# Designing an antibody Fv against a DUF317 domain-containing protein

Target sequence: MSWASWTTSGVFAGTGGVRTEEAGILSGDLTVHTTWSDGQASVAVQYSGSSDWFTLAGSPVPCPSEEESRAFHQSVVEAVRAGAGATVPPDGTAPAAPPTPAS

Starting Fv, with each chain numbered sequentially: VH: QVQLKESGPGLVAPSQSLSITCTVSGFSLTDFIVHWVRQPPGKGLEWLGVISIYGRGSYNSALMSRVSISKDNSKSQVFLKMKSLQTDDTAMYYCARSSANRPSFISVLQYWGQGTSVTVSS VL: QAVVTQESALTTSPGETVTLTCRSSTGAVGDFHFPNWVQEKPDHLFTGLIGGASKRAPGVPARFSGSLIGDKAALTITGAQTEDEAIYFCALGPGIIRVFGGGTKLTVL

The predicted pose of the binder on its target:
């Protein structure tokens, strides 16, 4: 039985906010919580300090390991900071590496 | 005033597919998520999945290869489809809406339909 | 997949306080399991009571309260009434996913 969770508070959503499955767009000071369990990552967001939580759109996603869920959580936090109606990155894995630079 | 009503085929042969329609009134599907839950005879509840306000389904991992949920906001209808039915899929099937104040996944599954009976038998 | 476990049956009397519990095979139940409690009365009458561990639905009597106690979710009925005789299900996350327990039959004598 394996599970892990990651929480980051004080995440200011970029312009355009983030999209949730239940309530549309959230913006402002958000807390992001990722739970990894049963091969899936689930992402919840709240206005920091509030009592209500919302599903970041596109969550849950497949996520094969705890290690990948830590990297996934960081990629979610970066997506929230970017805003523009952000949703979870696809499939729950760490973001693809950038293309190899031309030397 | 909030009402949900399931309508399904009643009897289904093994290996066939199931379609159940949940017709809702007193609220808009653009504002509330809807869950599907079943109860086999003499047993407890099994969550099947949920459909978001944007139409994305999320499913019980044990069933996700066989279950899909969709909706038509303009008709106030949510659809459950299951394939490859077997006798242990015999159950009462319910749709349920979360509570009203702010749609959030911590919301209570407050309003339930009366359920529709599905029997899988040759 | 997680297994959610509840007492199969409990008996109480009118006016007594009774606590139903809900635990997960994956470990301690916390805030991010978002416990939900649902009541089933005869003839398949389902009503949601509690979400997010402790948030009572509008119109649910104040005698129903939800909490986290130790490593479990709990539903407490303070001053049980005869109409509280029912089956009570908990459902746990993570997130929007729900895994129901087997239900607790509460008898009020």
């Amino acid at each position: 039985m394996s599970w892990a969770s990651w929480t980051t508070s004080g995440v200011f959503a970029g312009t355009g906010g983030v999209r949730t499955e239940e309530a549309g767009i959230l913006s402002g000071d958000l807390t992001v919580h990722t739970t990894w369990s049963d091969g899936q990552a689930s992402v919840a967001v709240q206005y920091s300090g509030s009592s209500d939580w919302f599903t970041l759109a596109g969550s849950p996603v497949p996520c094969p390991s705890e290690e990948e869920s830590r990297a996934f959580h960081q990629s979610v936090v970066e997506a929230v900071r970017a805003g523009a109606g952000a949703t979870v990155p696809p499939d729950g894995t760490a973001p693809a590496a950038p293309p190899t630079p031309a030397s | 005033q909030v009402q949900l009503k399931e309508s399904g085929p009643g009897l289904v042969a093994p290996s066939q597919s199931l379609s159940i329609t949940c017709t809702v009134s007193g609220f808009s599907l653009t504002d509330f998520i809807v869950h599907w839950v079943r109860q086999p005879p003499g047993k407890g509840l099994e969550w099947l999945g949920v459909i978001s306000i944007y139409g994305r389904g999320s499913y019980n991992s044990a069933l996700m290869s066989r279950v899909s949920i969709s909706k038509d906001n303009s008709k106030s209808q949510v659809f459950l489809k299951m394939k490859s039915l077997q006798t242990d899929d015999t159950a009462m099937y319910y749709c349920a809406r979360s509570s009203a104040n702010r749609p959030s996944f911590i919301s209570v599954l407050q309003y339930w339909g009366q359920g529709t009976s599905v029997t899988v038998s040759s | 997949q997680a297994v959610v476990t509840q007492e199969s049956a409990l008996t109480t009397s009118p006016g007594e306080t009774v606590t139903l519990t809900c635990r997960s095979s994956t470990g301690a139940v916390g805030d991010f399991h978002f416990p939900n409690w649902v009541q089933e009365k005869p003839d398949h009458l389902f009503t949601g009571l509690i979400g997010g561990a402790s948030k009572r639905a509008p119109g649910v009597p104040a005698r129903f309260s939800g909490s986290l106690i130790g490593d479990k979710a709990a539903l407490t009925i303070t001053g049980a009434q005869t109409e509280d005789e029912a089956i009570y299900f908990c459902a746990l996350g993570p997130g929007i996913i729900r895994v129901f327990g087997g239900g607790t039959k509460l008898t009020v004598l």

All structures and binding outcomes described here are computed, not measured.

## Round 1

Heavy S58T changes a CDR-H2 serine that grazes target Ser59 and Pro60. Light T26F changes a CDR-L1 threonine that contacts target Met1 and hydrogen-bonds through its backbone to Trp3.

The pair is predicted to be beneficial and becomes the template. Heavy Thr58 rests against target Pro60, while light Phe26 covers target Met1, Ser2, Trp3 and Ser37. Heavy Phe105 also gains a backbone hydrogen bond with target Trp53. Closer packing may help, but neither mutation can be credited alone.

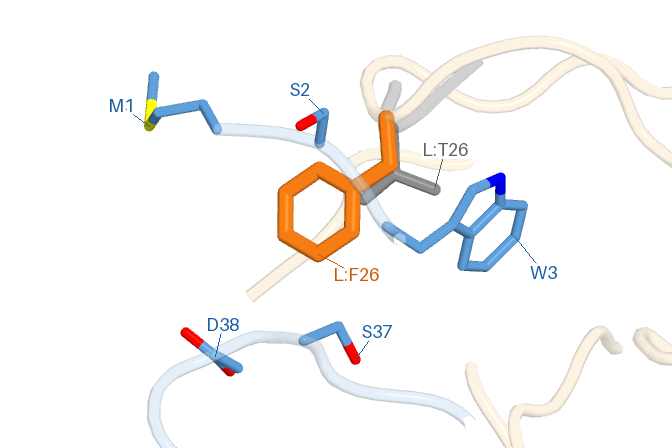
Light T26F (old side chain gray, new orange) beside target Met1, Ser2, Trp3, Ser37 and Asp38 (blue). The close-ups each come from a single predicted structure, whose polar contacts are dashed; some don't hold up in repeat predictions, and the text doesn't count them.

## Round 2

Heavy I33K and light I97L replace isoleucines lying against target Glu22 and Pro60, respectively.

Predicted affinity decreases sharply. Heavy Lys33 forms salt bridges with target Glu21 and Glu22, but heavy Ser52 and Ile53 lose contacts with those glutamates, and light Leu97 leaves Pro60. The new charge pairs may not repay the lost packing.

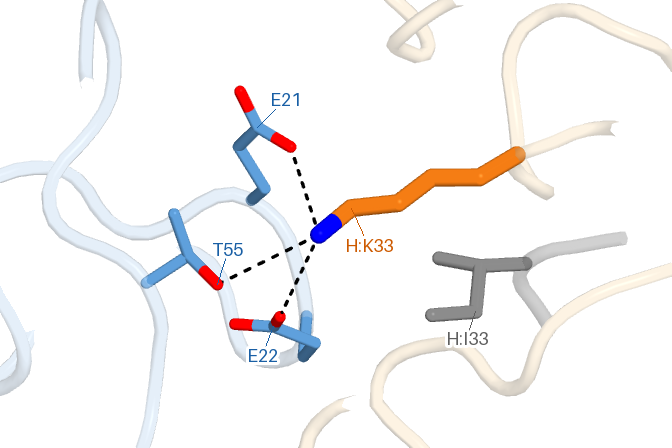
Heavy I33K with target Glu21, Glu22 and Thr55.

## Round 3

Heavy S104R changes a CDR-H3 serine nestled against target Asp52, Trp53 and Phe54 and hydrogen-bonded to the Trp53 backbone. Light A28G changes an alanine whose backbone bonds to target Trp3.

This variant is expected to be a weaker binder. Heavy Arg104 only brushes target Asp52, light Gly28 makes no lasting contact, and heavy Phe105 loses its backbone bond. Arginine may be too long here, though glycine's flexibility could also contribute.

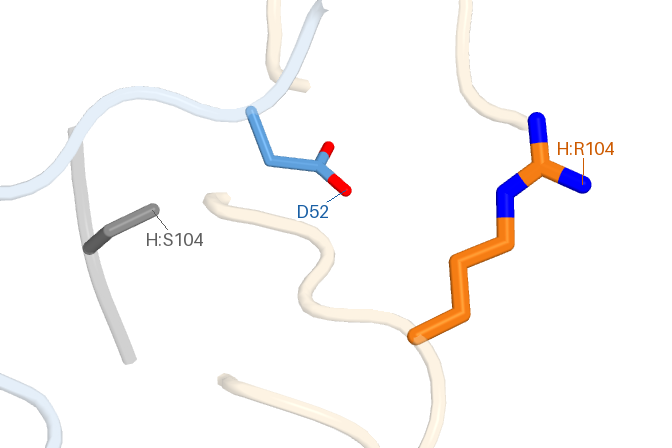
Heavy S104R near target Asp52, with the old binder superimposed on the new pose.

## Round 4

Light F26N exchanges the ring covering target Met1, Ser2, Trp3 and Ser37 for a small amide.

The mutation is predicted to be neutral, and the template keeps phenylalanine. Light Asn26 hydrogen-bonds to target Asp38 and, through its backbone, to Trp3. The ring therefore seems dispensable.

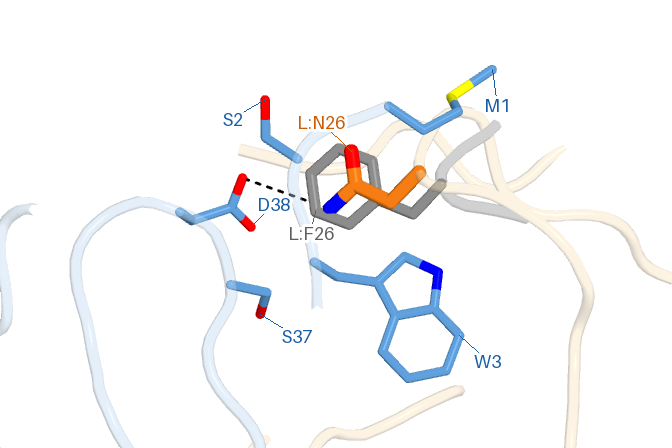
Light F26N with target Met1, Ser2, Trp3, Ser37 and Asp38.

## Round 5

Heavy F105W enlarges a CDR-H3 ring that contacts target Ala44, Trp53, Phe54 and Thr55.

The change is predicted to be highly damaging. Heavy Trp105 keeps the backbone bond to target Trp53, reaches Ser42 and Val43, and hydrogen-bonds to Thr55, but leaves Phe54. Heavy Tyr54 and light Phe26 each lose a contact too. The larger ring may disturb the overall fit, although the contacts hardly explain so large a drop.

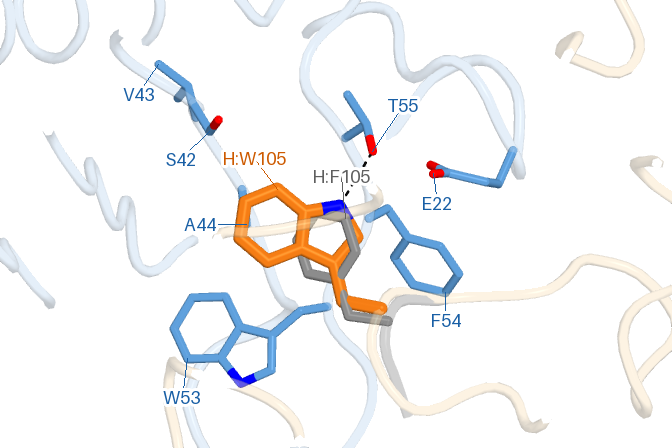
Heavy F105W with target Ser42, Val43, Ala44, Trp53, Phe54 and Thr55.

## Round 6

Heavy S104D puts an acid in place of the serine against target Asp52, Trp53 and Phe54. Light I96N replaces an isoleucine that skims target Glu22 and Thr55.

A much weaker binder is expected, and the complex cannot be modelled reliably. Repulsion between heavy Asp104 and target Asp52 is plausible, but the two mutations cannot be separated.

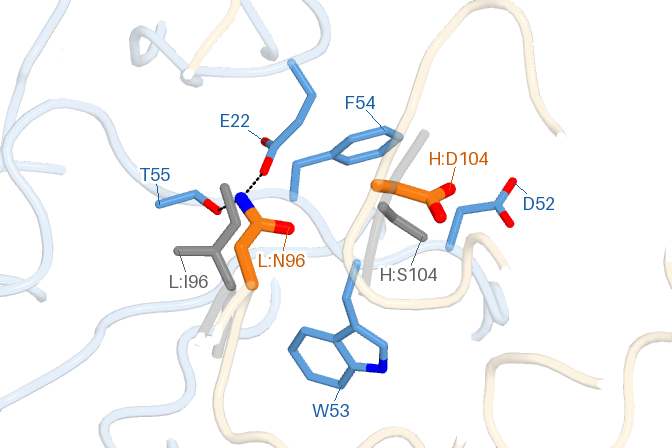
Heavy S104D and light I96N with target Glu22, Asp52, Trp53, Phe54 and Thr55.

## Round 7

Light F34P removes a CDR-L1 ring that leans on target Trp53.

Predicted affinity decreases. Light Pro34 makes no stable contact, the pose shifts, and heavy Ser104 and Phe105 lose some packing. The ring probably helps seat the tryptophan, and proline may also distort the loop.

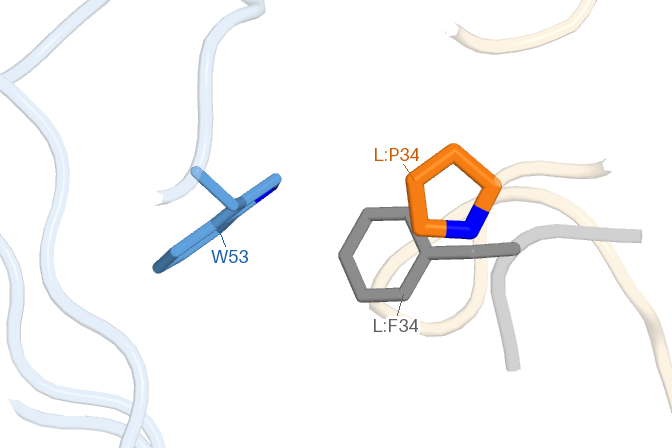
Light F34P beside target Trp53.

## Round 8

Light P94N replaces a CDR-L3 proline resting on target Trp3 and Thr35.

This is predicted to be strongly deleterious, leaving the binder's placement uncertain. Proline offers a nonpolar surface and a constrained backbone, and asparagine likely sacrifices both.

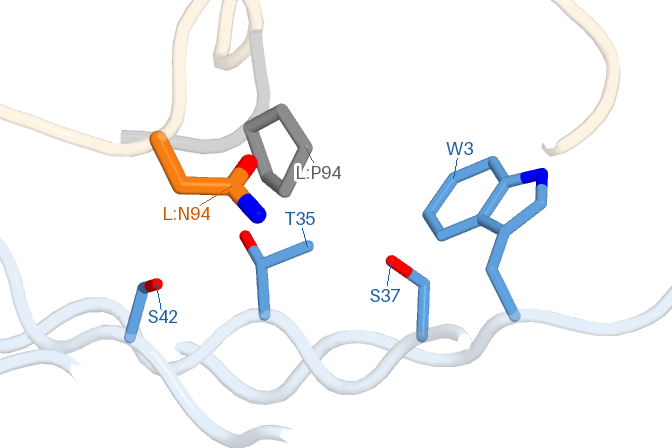
Light P94N with target Trp3, Thr35, Ser37 and Ser42.

## Round 9

Heavy R102H changes an arginine in marginal contact with target Glu22, Ala23 and Phe54. Heavy S104I changes the serine against target Asp52, Trp53 and Phe54.

Together they are predicted to be very damaging. Heavy His102 has no persistent partner, Ile104 touches only target Asp52, and heavy Phe105 loses its backbone bond. Isoleucine may crowd the site, though losing the arginine could also matter.

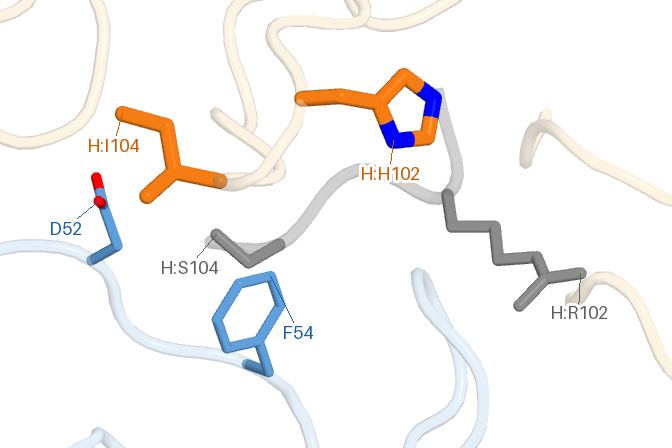
Heavy S104I and R102H near target Asp52 and Phe54, with the old binder superimposed on the new pose.

## Round 10

Heavy R56F removes a CDR-H2 arginine that forms a salt bridge with target Glu21 and hydrogen-bonds to the Gly58 backbone. Light A28G accompanies it, altering the alanine bonded to target Trp3.

Predicted affinity decreases steeply, and no dependable pose emerges. Phenylalanine can make neither of arginine's polar interactions, a likely cost, but the glycine may share responsibility.

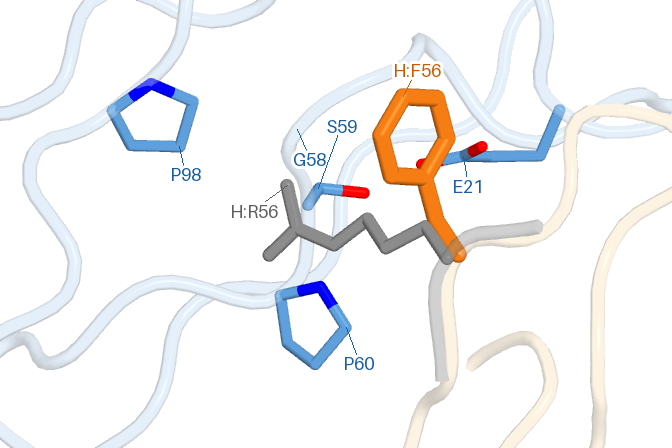
Heavy R56F near target Glu21, Gly58, Ser59 and Pro60, with the variant overlaid on the earlier pose.

## Round 11

Heavy R56K swaps the arginine linking target Glu21 and Gly58 for another cation. Light P94D replaces the proline on target Trp3 and Thr35.

The result is expected to be a far weaker binder, again without a reliable pose. Losing the proline was very costly by itself in round 8, so this says little about whether lysine can replace arginine.

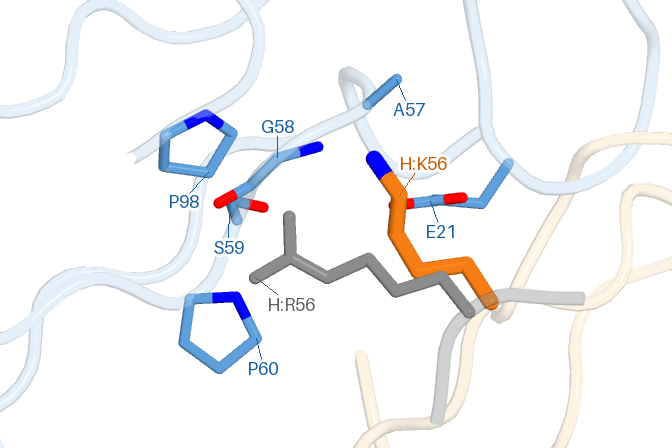
Heavy R56K near target Glu21, Gly58, Ser59 and Pro60, with the variant overlaid on the earlier pose.

## Round 12

Heavy S52F replaces a CDR-H2 serine that touches and hydrogen-bonds to target Glu21. Heavy S107N changes a serine with no lasting target contact.

The combination is predicted to be advantageous and becomes the template. Heavy Phe52 spans target Glu21 and Thr55, while heavy Asn107 only grazes target Asp52. Heavy Ile33 loses contact with target Glu22. The ring's broader packing may outweigh the lost hydrogen bond, though its effect is not isolated.

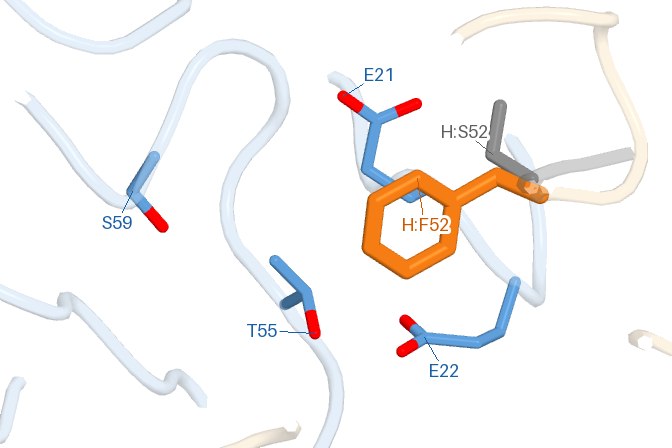
Heavy S52F with target Glu21, Glu22, Thr55 and Ser59.

## Round 13

Light F26T restores the original threonine, removing a ring that now contacts target Met1, Ser2, Trp3, Ser37 and Asp38.

Predicted affinity increases, and this becomes the template. Light Thr26 touches only target Trp3, but light Pro94 gains contact with Trp3 and heavy Phe52 with target Glu22. The smaller residue may let the Fv settle better. In hindsight, the gain in round 1 may owe more to heavy S58T.

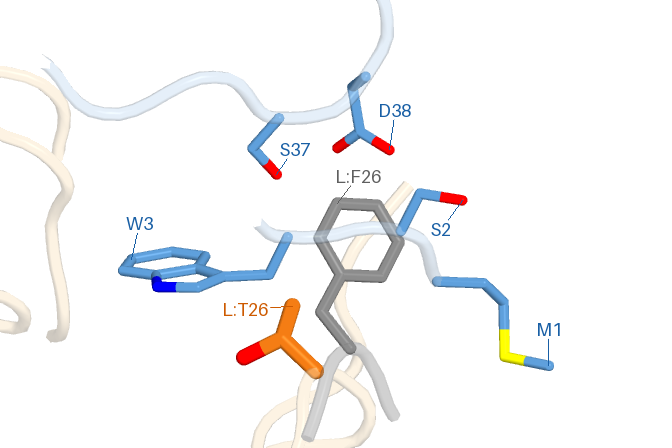
Light F26T with target Met1, Ser2, Trp3, Ser37 and Asp38.

## Round 14

Heavy S104V replaces the serine, now hydrogen-bonded to target Asp52 and lying against Trp53 and Phe54. Light G93I enlarges a glycine that skims target Trp3.

The pair is predicted to be severely deleterious. Heavy Val104 loses target Asp52, heavy Phe105 loses Trp53 and Phe54, and light Ile93 finds no steady partner. Either the missing hydroxyl or added bulk in CDR-L3 could be responsible.

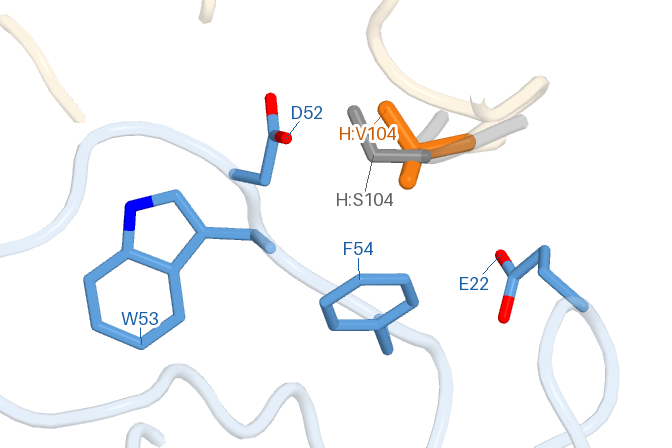
Heavy S104V with target Glu22, Asp52, Trp53 and Phe54.

## Round 15

Heavy F52G strips away the ring lying across target Glu21, Glu22 and Thr55.

A weaker binder is expected. Heavy Gly52 scarcely reaches target Glu21, and new contacts from heavy Ile33, Ile53 and Tyr54 apparently fail to compensate. This supports a packing role for the ring.

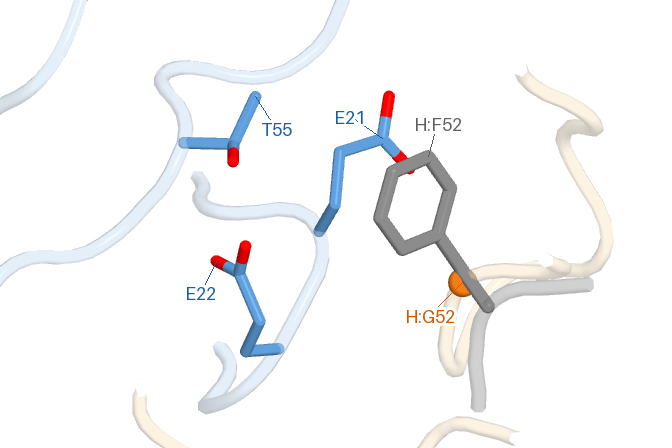
Heavy F52G with target Glu21, Glu22 and Thr55.

## Round 16

Heavy I53M replaces a branched side chain against target Glu22 with a flexible, unbranched one.

The mutation is predicted to be deleterious. Heavy Met53 still contacts target Glu22, so the contacts do not explain the decline.

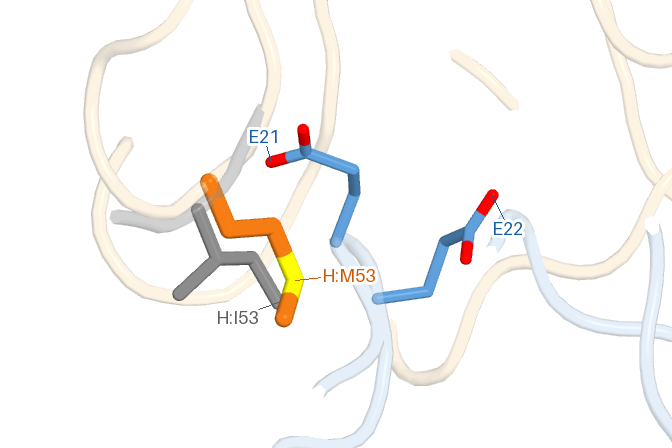
Heavy I53M with target Glu21 and Glu22.

## Round 17

Heavy S104T adds a methyl group to the serine that bonds to target Asp52 and touches Trp53 and Phe54.

It is predicted to be tolerated, with no real gain, so serine stays. Heavy Thr104 touches all three residues, although the Asp52 hydrogen bond and the backbone bond of heavy Phe105 disappear. Small size and polarity may matter more than either bond.

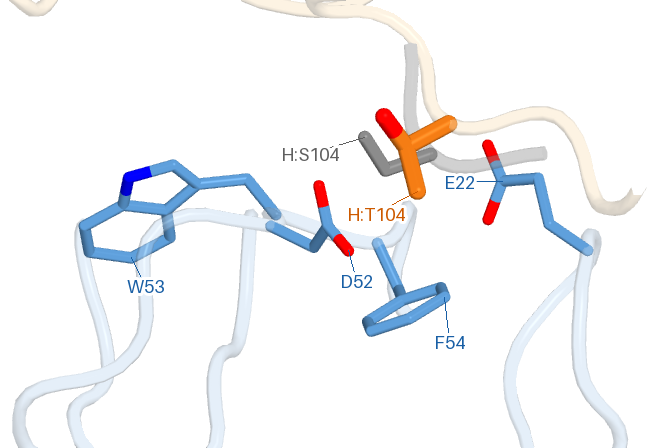
Heavy S104T with target Glu22, Asp52, Trp53 and Phe54.

## Round 18

Heavy R102W replaces the arginine brushing target Glu22, Ala23 and Phe54. Light T26L replaces the threonine against target Trp3.

Predicted affinity decreases. Heavy Trp102 makes no stable contact, while light Leu26 spreads over target Met1, Ser2 and Trp3. Heavy Phe52 loses target Glu22, and heavy Ser104 loses target Phe54. Bulk at light 26 may again hinder seating, but the tryptophan could also contribute.

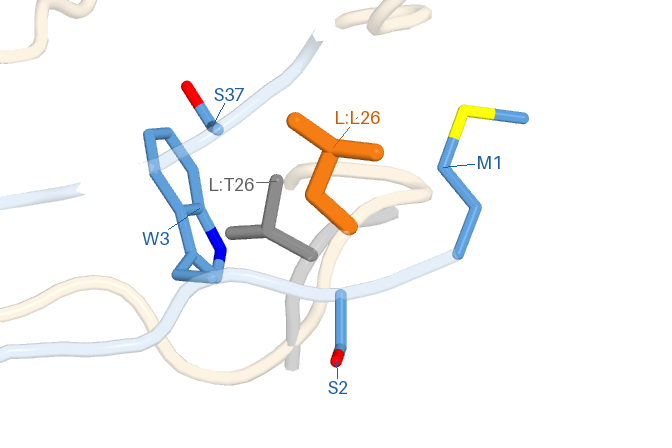
Light T26L with target Met1, Ser2, Trp3 and Ser37.

## What the predictions favor

The best design is the round 13 template, carrying heavy S52F, S58T and S107N. It is expected to be a much stronger binder than the starting Fv, and its interface is modelled with confidence.

Final sequence: VH: QVQLKESGPGLVAPSQSLSITCTVSGFSLTDFIVHWVRQPPGKGLEWLGVIFIYGRGTYNSALMSRVSISKDNSKSQVFLKMKSLQTDDTAMYYCARSSANRPSFINVLQYWGQGTSVTVSS VL: QAVVTQESALTTSPGETVTLTCRSSTGAVGDFHFPNWVQEKPDHLFTGLIGGASKRAPGVPARFSGSLIGDKAALTITGAQTEDEAIYFCALGPGIIRVFGGGTKLTVL

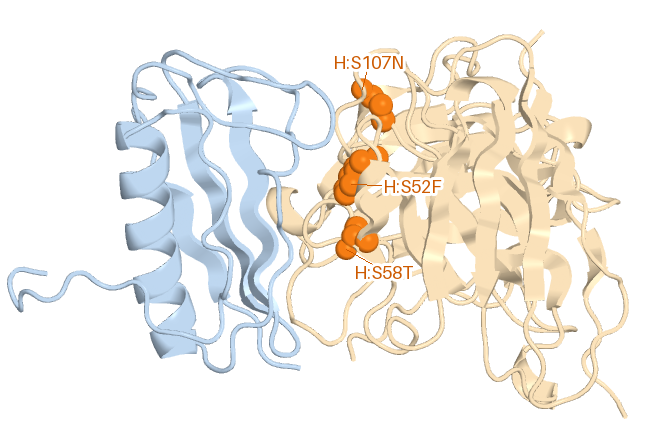
The final complex, with the target pale blue, the binder pale orange and side chains differing from the start as orange spheres.

Around target Trp53, the predictions favor phenylalanines at heavy 105 and light 34, with a small hydroxyl-bearing residue, serine or threonine, at heavy 104. Light Phe32 also contacts Trp53 and light Lys55 pairs with target Asp52, though neither was varied.

At target Glu21 and Glu22, they favor packing from heavy Phe52 and Ile53, with heavy Arg56 supplying a salt bridge. Near target Trp3, they favor proline at light 94 and a modest side chain such as threonine at light 26. Heavy Thr58 and light Ile97 appear to suit target Pro60.

The predictions argue against enlarging heavy Phe105, removing light Pro94 or Phe34, and placing glycine at heavy 52 or methionine at heavy 53. Charged or hydrophobic residues at heavy 104, lysine at heavy 33 and replacements of heavy Arg56 also look unfavorable, though these were tried only alongside other mutations.